Reshaping a nanobody against an LprI family protein

A tryptophan, bulkiest of the amino acids, lies among the many charged side chains of a helical site on our target, a lysozyme inhibitor LprI family protein from Bacillaceae.

Target: MKKFDYLYENGITTEMKEGEGRRYEAWDAALNEIYAVLKKQLSTGEMNTLREKQREWITYRDQKAEAAWNESGQGTLSGLAIISSKVNSTKERCYQLVEQYMK

Starting nanobody: QVQLVESGGGLVQTGDSLRLSCAASGRIPFLNLMGWFRQAPGKERELVAAIGIYTGIAYYADFAKGRFTISRDNAKNMLYLRMSSLKPEDTAVYYCAAASHKFDFTDAENYQYWGQGTQVTVSS

Backbone model:
């Protein structure tokens, strides 16, 4: 419950706009806000673990975006495929972090 | 792979203005953040300014606020740093840097791609 309230209270639902670029901006901003909050709240050890998991997640996100780019045929719309993949991965990560750390 | 090439450094006098440029090429759609760092002799690299590629939101180190402006031309994949009211303490090698994420963006270790640097020297 609080994870959806946090995302909603931070305007992610009302800040999402048409176009995948604007959606990415909204979810990326939400993720960075979540990360900033956790950096202030977590112990040094917990934060070191989170940093490691974020680096692993970035690799995962970029691998997914590259797969989407390859499946798009690498034409003029390949940039959209990359952005759309990053939107989905970033949204998923926001929910994961809120669920794991902000209950 | 991303390549970054800086230009526009040089010798100037106190009070002068200077614009640094950085041309980016390669896998640009995978980047999230670009910025400028500087390193004076005997010091660690320090953030000057950073800008989110998708948000356009700029961040400035305290010493840069009011004097420096970071901007980006998305169509040309160019990053700029306009520096005004330059002081001798601004003398440093200035580096263009880029990252696929914005986490801990003030720490140089979180940037994956770096230019070779351009020297800025401000004489009294």
């Amino acid at each position: 419950m609080k994870k959806f309230d946090y995302l909603y209270e931070n305007g992610i639902t009302t800040e999402m706009k048409e176009g995948e670029g604007r959606r990415y901006e909204a979810w990326d901003a939400a993720l960075n806000e979540i990360y900033a909050v956790l950096k202030k709240q977590l112990s040094t050890g917990e934060m070191n673990t989170l940093r490691e998991k974020q680096r692993e997640w970035i690799t995962y996100r970029d691998q997914k975006a590259e797969a989407a780019w390859n499946e798009s045929g690498q034409g003029t719309l390949s940039g959209l495929a990359i952005i759309s993949s990053k939107v989905n991965s970033t949204k998923e990560r926001c929910y994961q972090l809120v669920e794991q750390y902000m209950k | 792979q991303v390549q970054l090439v800086e230009s526009g450094g040089g010798l100037v006098q106190t009070g002068d203005s200077l614009r640094l440029s950085c041309a980016a090429s390669g896998r640009i759609p995978f980047l999230n953040l670009m910025g400028w760092f500087r390193q004076a002799p005997g010091k660690e690299r320090e953030l000057v300014a950073a800008i989110g590629i998708y948000t356009g939101i700029a961040y400035y180190a305290d010493f840069a606020k009011g004097r420096f402006t970071i901007s980006r031309d998305n169509a040309k994949n160019m990053l700029y740093l306009r520096m005004s009211s330059l002081k001798p303490e601004d003398t440093a090698v200035y580096y263009c840097a880029a990252a696929s994420h914005k986490f801990d963006f003030t720490d140089a270790e979180n940037y994956q791609y770096w230019g070779q640097g351009t020297q800025v020297t401000v004489s009294s």

That tryptophan is the target's Trp69. Numbering runs sequentially along each chain, without an antibody scheme. Every structure and outcome here is computed, and none has experimental confirmation. Each variant makes replacements in the running best, initially the starting nanobody, and is compared with it.

1. Problem: With T55R in CDR2, does the binder become less sticky toward the target? Solution: No, it is predicted to be stickier. The starting nanobody has no reliable placement, whereas this variant docks with its Arg55 against the target's Glu25. A long, positive side chain plausibly suits that acidic neighbor. T55R is carried forward.

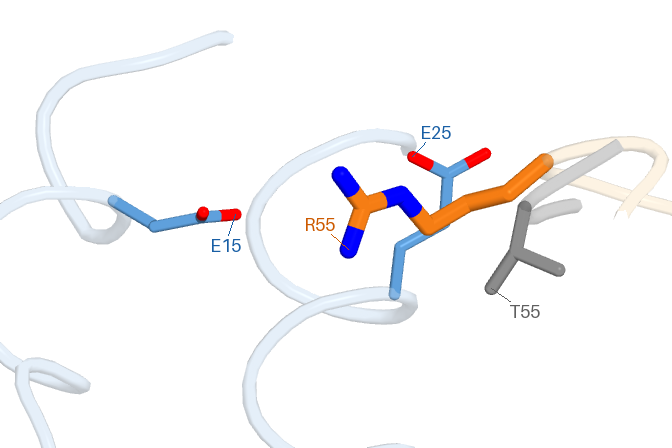
T55R near the target's Glu15 and Glu25, with the old side chain gray, the new one orange and target residues blue. Each close-up shows one of several predicted models, with close polar atoms joined by dashes; only those that persist from model to model count as bonds in the text.

2. Problem: Does binding survive R27S, R55N and K102Y intact? Solution: No, predicted binding weakens greatly, and the placement becomes uncertain. Each CDR gives up a positive residue that meets a target acid: Arg27 at Glu66, Arg55 at Glu25 and Lys102 at Asp28. The blame cannot be divided among them.

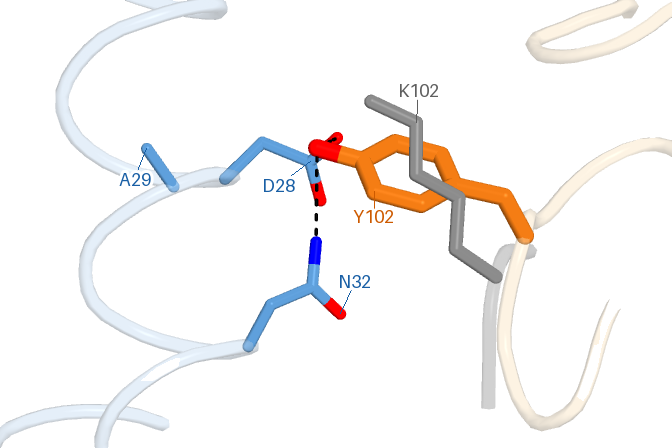
K102Y near the target's Asp28, Ala29 and Asn32.

3. Problem: Does R55P strengthen or weaken the complex? Solution: It weakens the modelled complex, leaving no dependable pose. Proline lacks arginine's reach and charge toward the target's Glu25, and may also constrain CDR2.

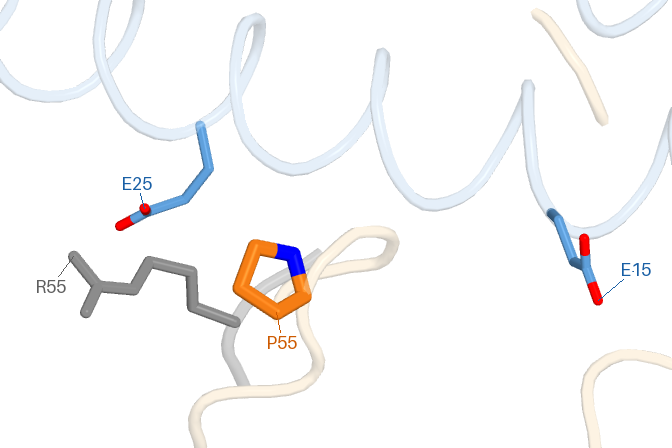
R55P near the target's Glu15 and Glu25.

4. Problem: Does F30Y in CDR1 make the binder less sticky? Solution: Yes, in the prediction, and docking becomes unreliable. The binder's Phe30 nestles among the target's Ala65, Glu66, Trp69 and Ile82. This largely nonpolar patch may accommodate an added hydroxyl poorly.

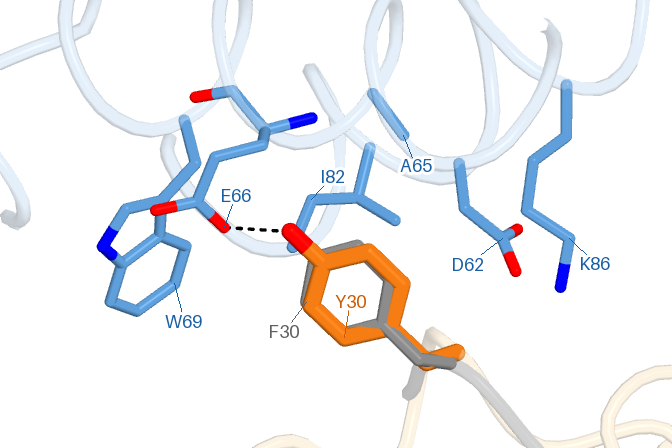
F30Y near the target's Ala65, Glu66, Trp69 and Ile82.

5. Problem: Does binding survive N32G in CDR1? Solution: Yes, predicted binding is about the same. The binder's Asn32 gives up a hydrogen bond to the target's Asp28, and glycine makes no lasting contact. Shifts elsewhere may balance out: the binder's Phe30 gains a backbone hydrogen bond to the target's Lys86, while its Asp104 loses a hydrogen bond to the target's Tyr35. The running best stays unchanged.

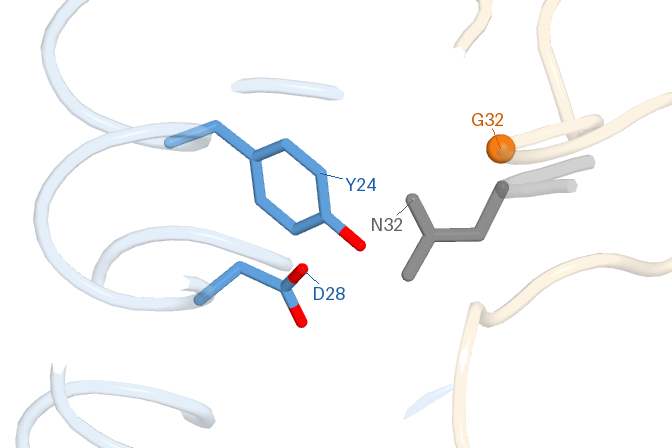
N32G near the target's Tyr24 and Asp28.

6. Problem: Do P29A and Y54H strengthen or weaken the complex? Solution: They are predicted to weaken it, and no clear pose emerges. In CDR1, Pro29 touches the target's Ile82. In CDR2, Tyr54 lies against the target's Tyr24, Glu25 and Ile83 and hydrogen bonds to Lys86. Both replacements are smaller, and either could cost contact.

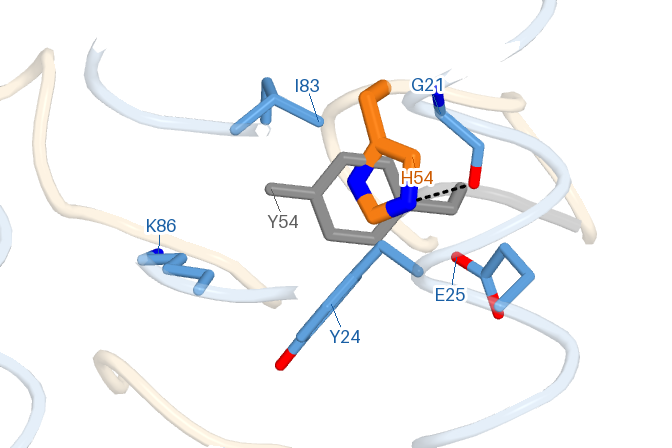
Y54H near the target's Tyr24, Glu25, Ile83 and Lys86.

7. Problem: Is the binder less sticky with F103Y in CDR3? Solution: Yes, computed binding falls and the docking is unsettled. The binder's Phe103 sits against the target's Leu31, Tyr35, Trp57 and Ile58. A hydroxyl there probably crowds these hydrophobic neighbors or lacks a partner.

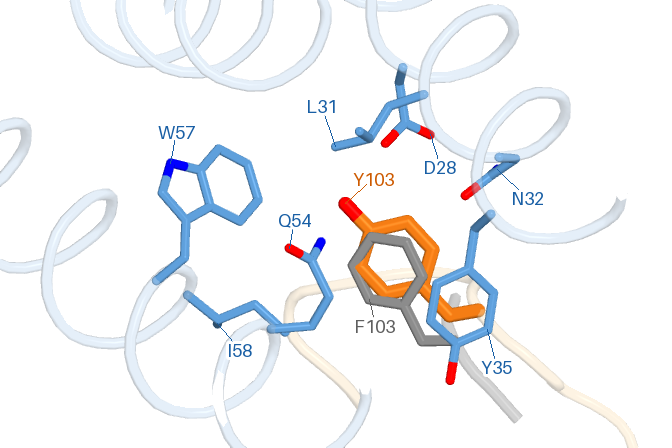
F103Y near the target's Leu31, Tyr35, Trp57 and Ile58.

8. Problem: Does binding survive R27F in CDR1 intact? Solution: No, it is expected to weaken, with no trustworthy pose. The binder's Arg27 both leans on the target's Trp69 and forms a salt bridge with Glu66. Phenylalanine could in principle stack on tryptophan, but cannot supply the charge.

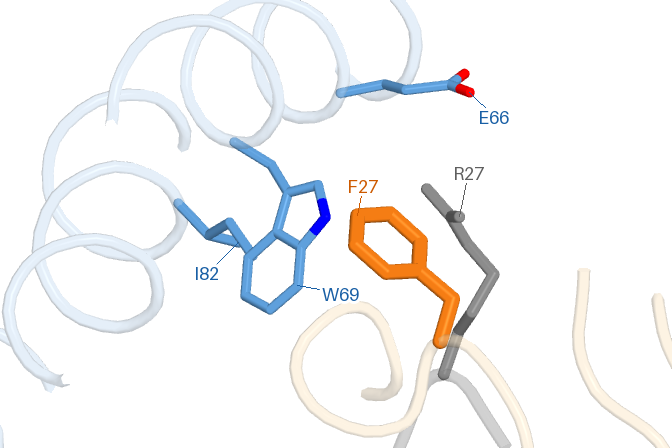
R27F near the target's Glu66, Trp69 and Ile82.

9. Problem: Does R27D strengthen or weaken the complex? Solution: It weakens the predicted complex, whose arrangement becomes doubtful. Aspartate would bring a like charge toward the target's Glu66 and offers Trp69 little surface. This position seems to need both length and positive charge.

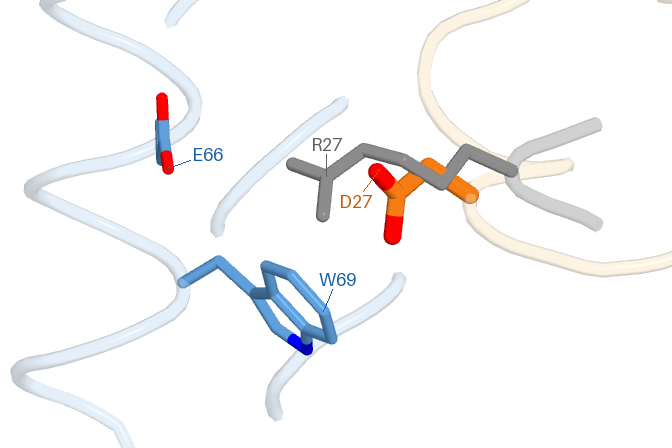
R27D near the target's Glu66 and Trp69.

10. Problem: Do F30H and D104V leave the binder less sticky? Solution: Yes, much less in the model, which cannot place it reliably. Histidine brings polarity to the patch around the target's Ile82. In CDR3, valine cannot keep Asp104's salt bridges to the target's Lys39 and Arg51, or its hydrogen bond to Tyr35. Either change may matter.

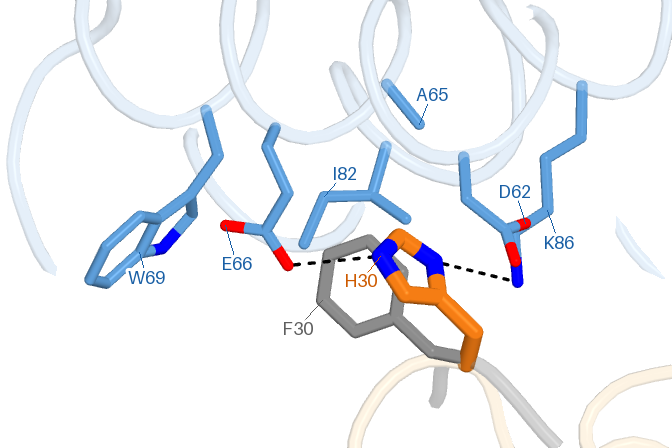
F30H near the target's Ala65, Glu66, Trp69 and Ile82.

11. Problem: Does binding survive K102S in CDR3? Solution: Yes, and it is predicted to improve. The binder trades Lys102's salt bridge with the target's Asp28 for serine hydrogen bonds to the target's Asp28 and Asn32. A short polar residue may let the loops seat better: the binder's Phe30 and Ile53 gain backbone hydrogen bonds to the target's Lys86 and Glu25, respectively, although its Tyr54 loses the bond to Lys86. K102S is carried forward.

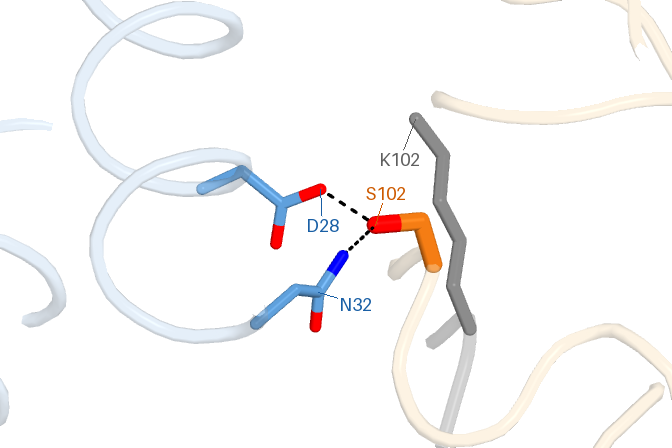
K102S near the target's Asp28 and Asn32.

12. Problem: Do R55S and S102M strengthen or weaken the complex? Solution: They greatly weaken the computed complex, and the pose is no longer dependable. The binder's Arg55 by now touches the target's Arg22 and forms a salt bridge with Glu25, which serine cannot reproduce. Methionine lacks the hydroxyl that bonds to the target's Asp28 and Asn32. Both losses may contribute.

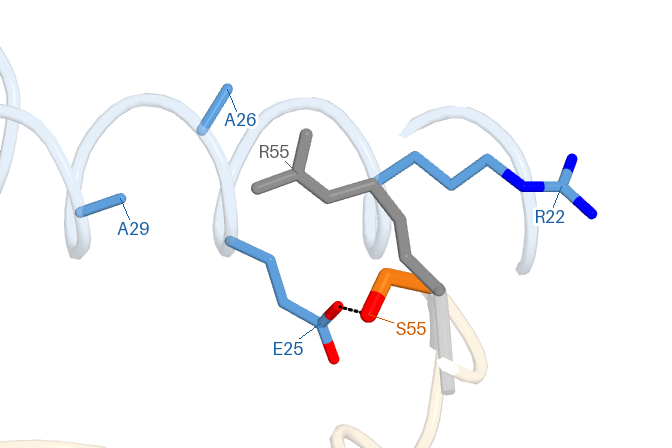
R55S near the target's Arg22 and Glu25.

13. Problem: With Y54D and E109D, is the binder less sticky? Solution: Yes, it is predicted to be far less so, with no settled placement. The binder's Tyr54 covers the target's Gly21, Glu25 and Ile83, and aspartate would substitute a negative charge beside Glu25. Shortening Glu109 in CDR3 may also disturb its salt bridge to the target's Arg55.

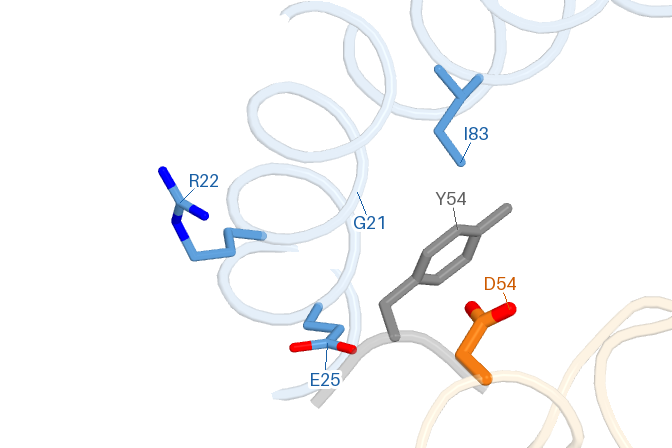
Y54D near the target's Gly21, Glu25 and Ile83.

14. Problem: Does binding survive F30I, N32M and F103L intact? Solution: No, modelled binding weakens, though the binder still docks. Its Ile30 keeps the backbone bond to the target's Lys86 but loses the ring's contacts with Ala65, Glu66 and Ile82. Its Met32 touches the target's Tyr24 and Asp28 without asparagine's hydrogen bond to Tyr24. Its Leu103 retains the target's Tyr35 and Ile58 but misses Arg51 and Gln54. Smaller hydrophobic groups may underfill the two patches, though no replacement is isolated.

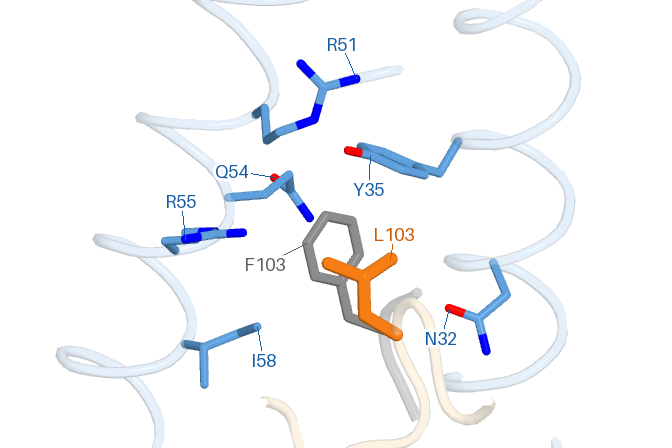
F103L near the target's Tyr35, Arg51, Gln54 and Ile58.

15. Problem: Do I53R in CDR2 and N110S in CDR3 strengthen or weaken the complex? Solution: They strengthen it, as predicted by the model. The binder's Arg53 keeps isoleucine's backbone hydrogen bond to the target's Glu25, while its Ser110 drops asparagine's bond to the target's Arg55. These contacts do not explain the gain. Both replacements are carried forward.

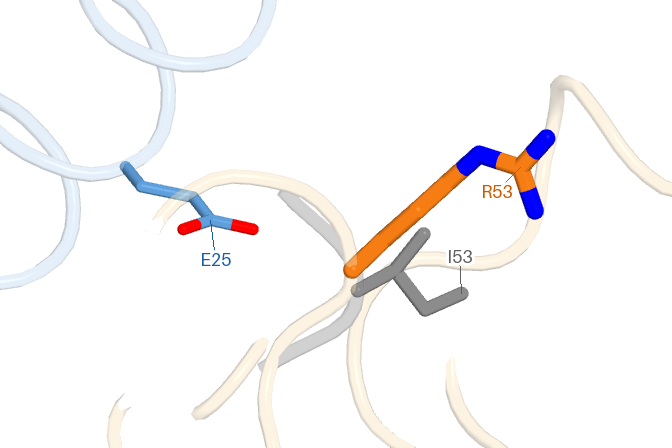
I53R near the target's Glu25.

16. Problem: Do R55Y and S102G make the binder less sticky? Solution: Yes, predicted binding drops sharply and the pose is uncertain. Tyrosine offers bulk but no positive charge beside the target's Glu25, and glycine removes the hydroxyl facing the target's Asp28 and Asn32.

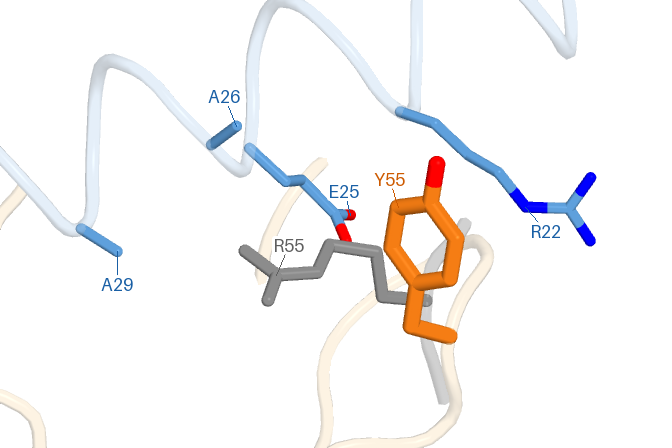
R55Y, laid onto the earlier design's pose, near the target's Arg22 and Glu25.

17. Problem: Does binding survive S102G alone intact? Solution: No, computed binding weakens. Glycine preserves the backbone hydrogen bonds to the target's Asp28 and Asn32 but loses the side-chain ones, suggesting that serine's hydroxyl matters. The steeper fall in the previous variant points to an added cost from R55Y.

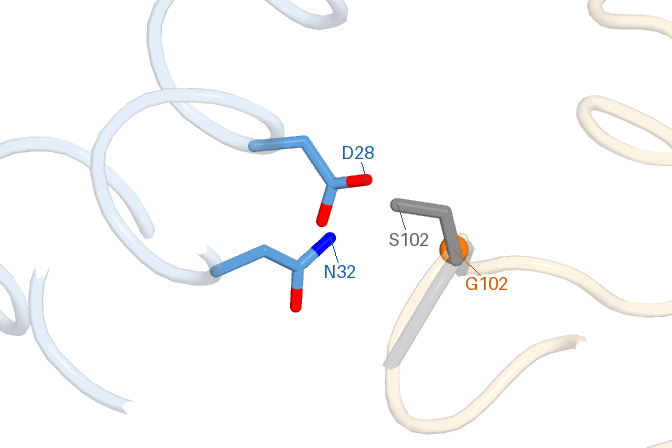
S102G near the target's Asp28 and Asn32.

18. Problem: Do P29D, G52L and E109D strengthen or weaken the complex? Solution: They greatly strengthen the predicted complex. In CDR1, Pro29 only grazes the target's Ile82, whereas Asp29 forms a salt bridge with the target's Lys17 and touches Gly79. In CDR2, Leu52 rests against the target's Glu25, which glycine hardly reaches. The binder's position 109 only brushes the target's Arg55 before and after, and its Ser100 gains a hydrogen bond to the target's Arg61. The new charge pair and fuller contact are plausible causes, but neither is tested alone. All three replacements are carried forward.

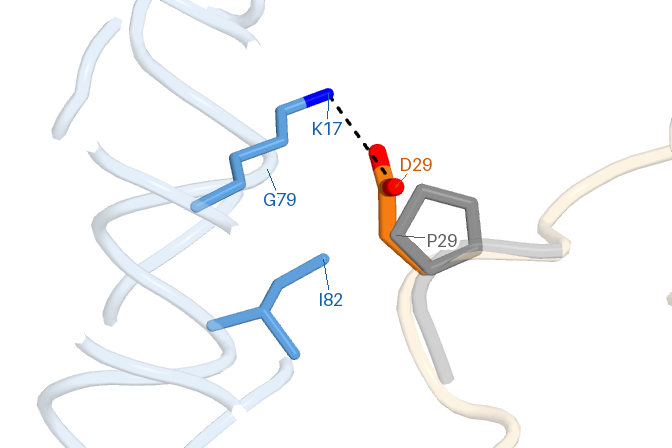
P29D near the target's Lys17, Gly79 and Ile82.

This variant is the overall best, with a confidently modelled interface and far better predicted binding than the start. It carries P29D, G52L, I53R, T55R, K102S, E109D and N110S.

Final nanobody: QVQLVESGGGLVQTGDSLRLSCAASGRIDFLNLMGWFRQAPGKERELVAAILRYRGIAYYADFAKGRFTISRDNAKNMLYLRMSSLKPEDTAVYYCAAASHSFDFTDADSYQYWGQGTQVTVSS

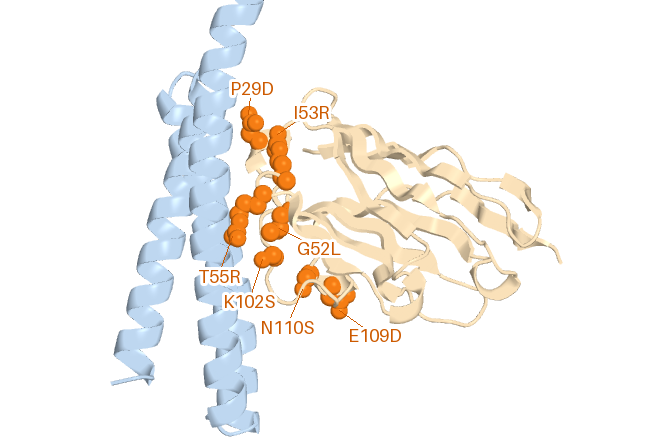
The final complex, with the target pale blue, the binder pale orange and side chains that differ from the start as orange spheres.

What does this target want? The predictions favor phenylalanine at binder position 30, against the target's Ala65, Glu66 and Ile82, and at 103, against the target's Tyr35 and Ile58. They favor arginine at binder positions 27, for the target's Glu66 and Trp69, and 55, for its Glu25. At binder position 102 they favor a small serine that hydrogen bonds to the target's Asp28 and Asn32.

With support only from combined replacements and modelled contacts, they also favor the binder's Leu52 and Tyr54 around the target's Glu25, and its Asp29 facing the target's Lys17. The binder's Asp104 and Asp107 pair with the target's Arg51 and Arg55, and its Ser100 supplies hydrogen bonds around the target's Arg61.

The predictions argue against adding hydroxyls to the two phenylalanines, removing the positive charge at binder positions 27 or 55, or stripping the hydroxyl from the binder's Ser102.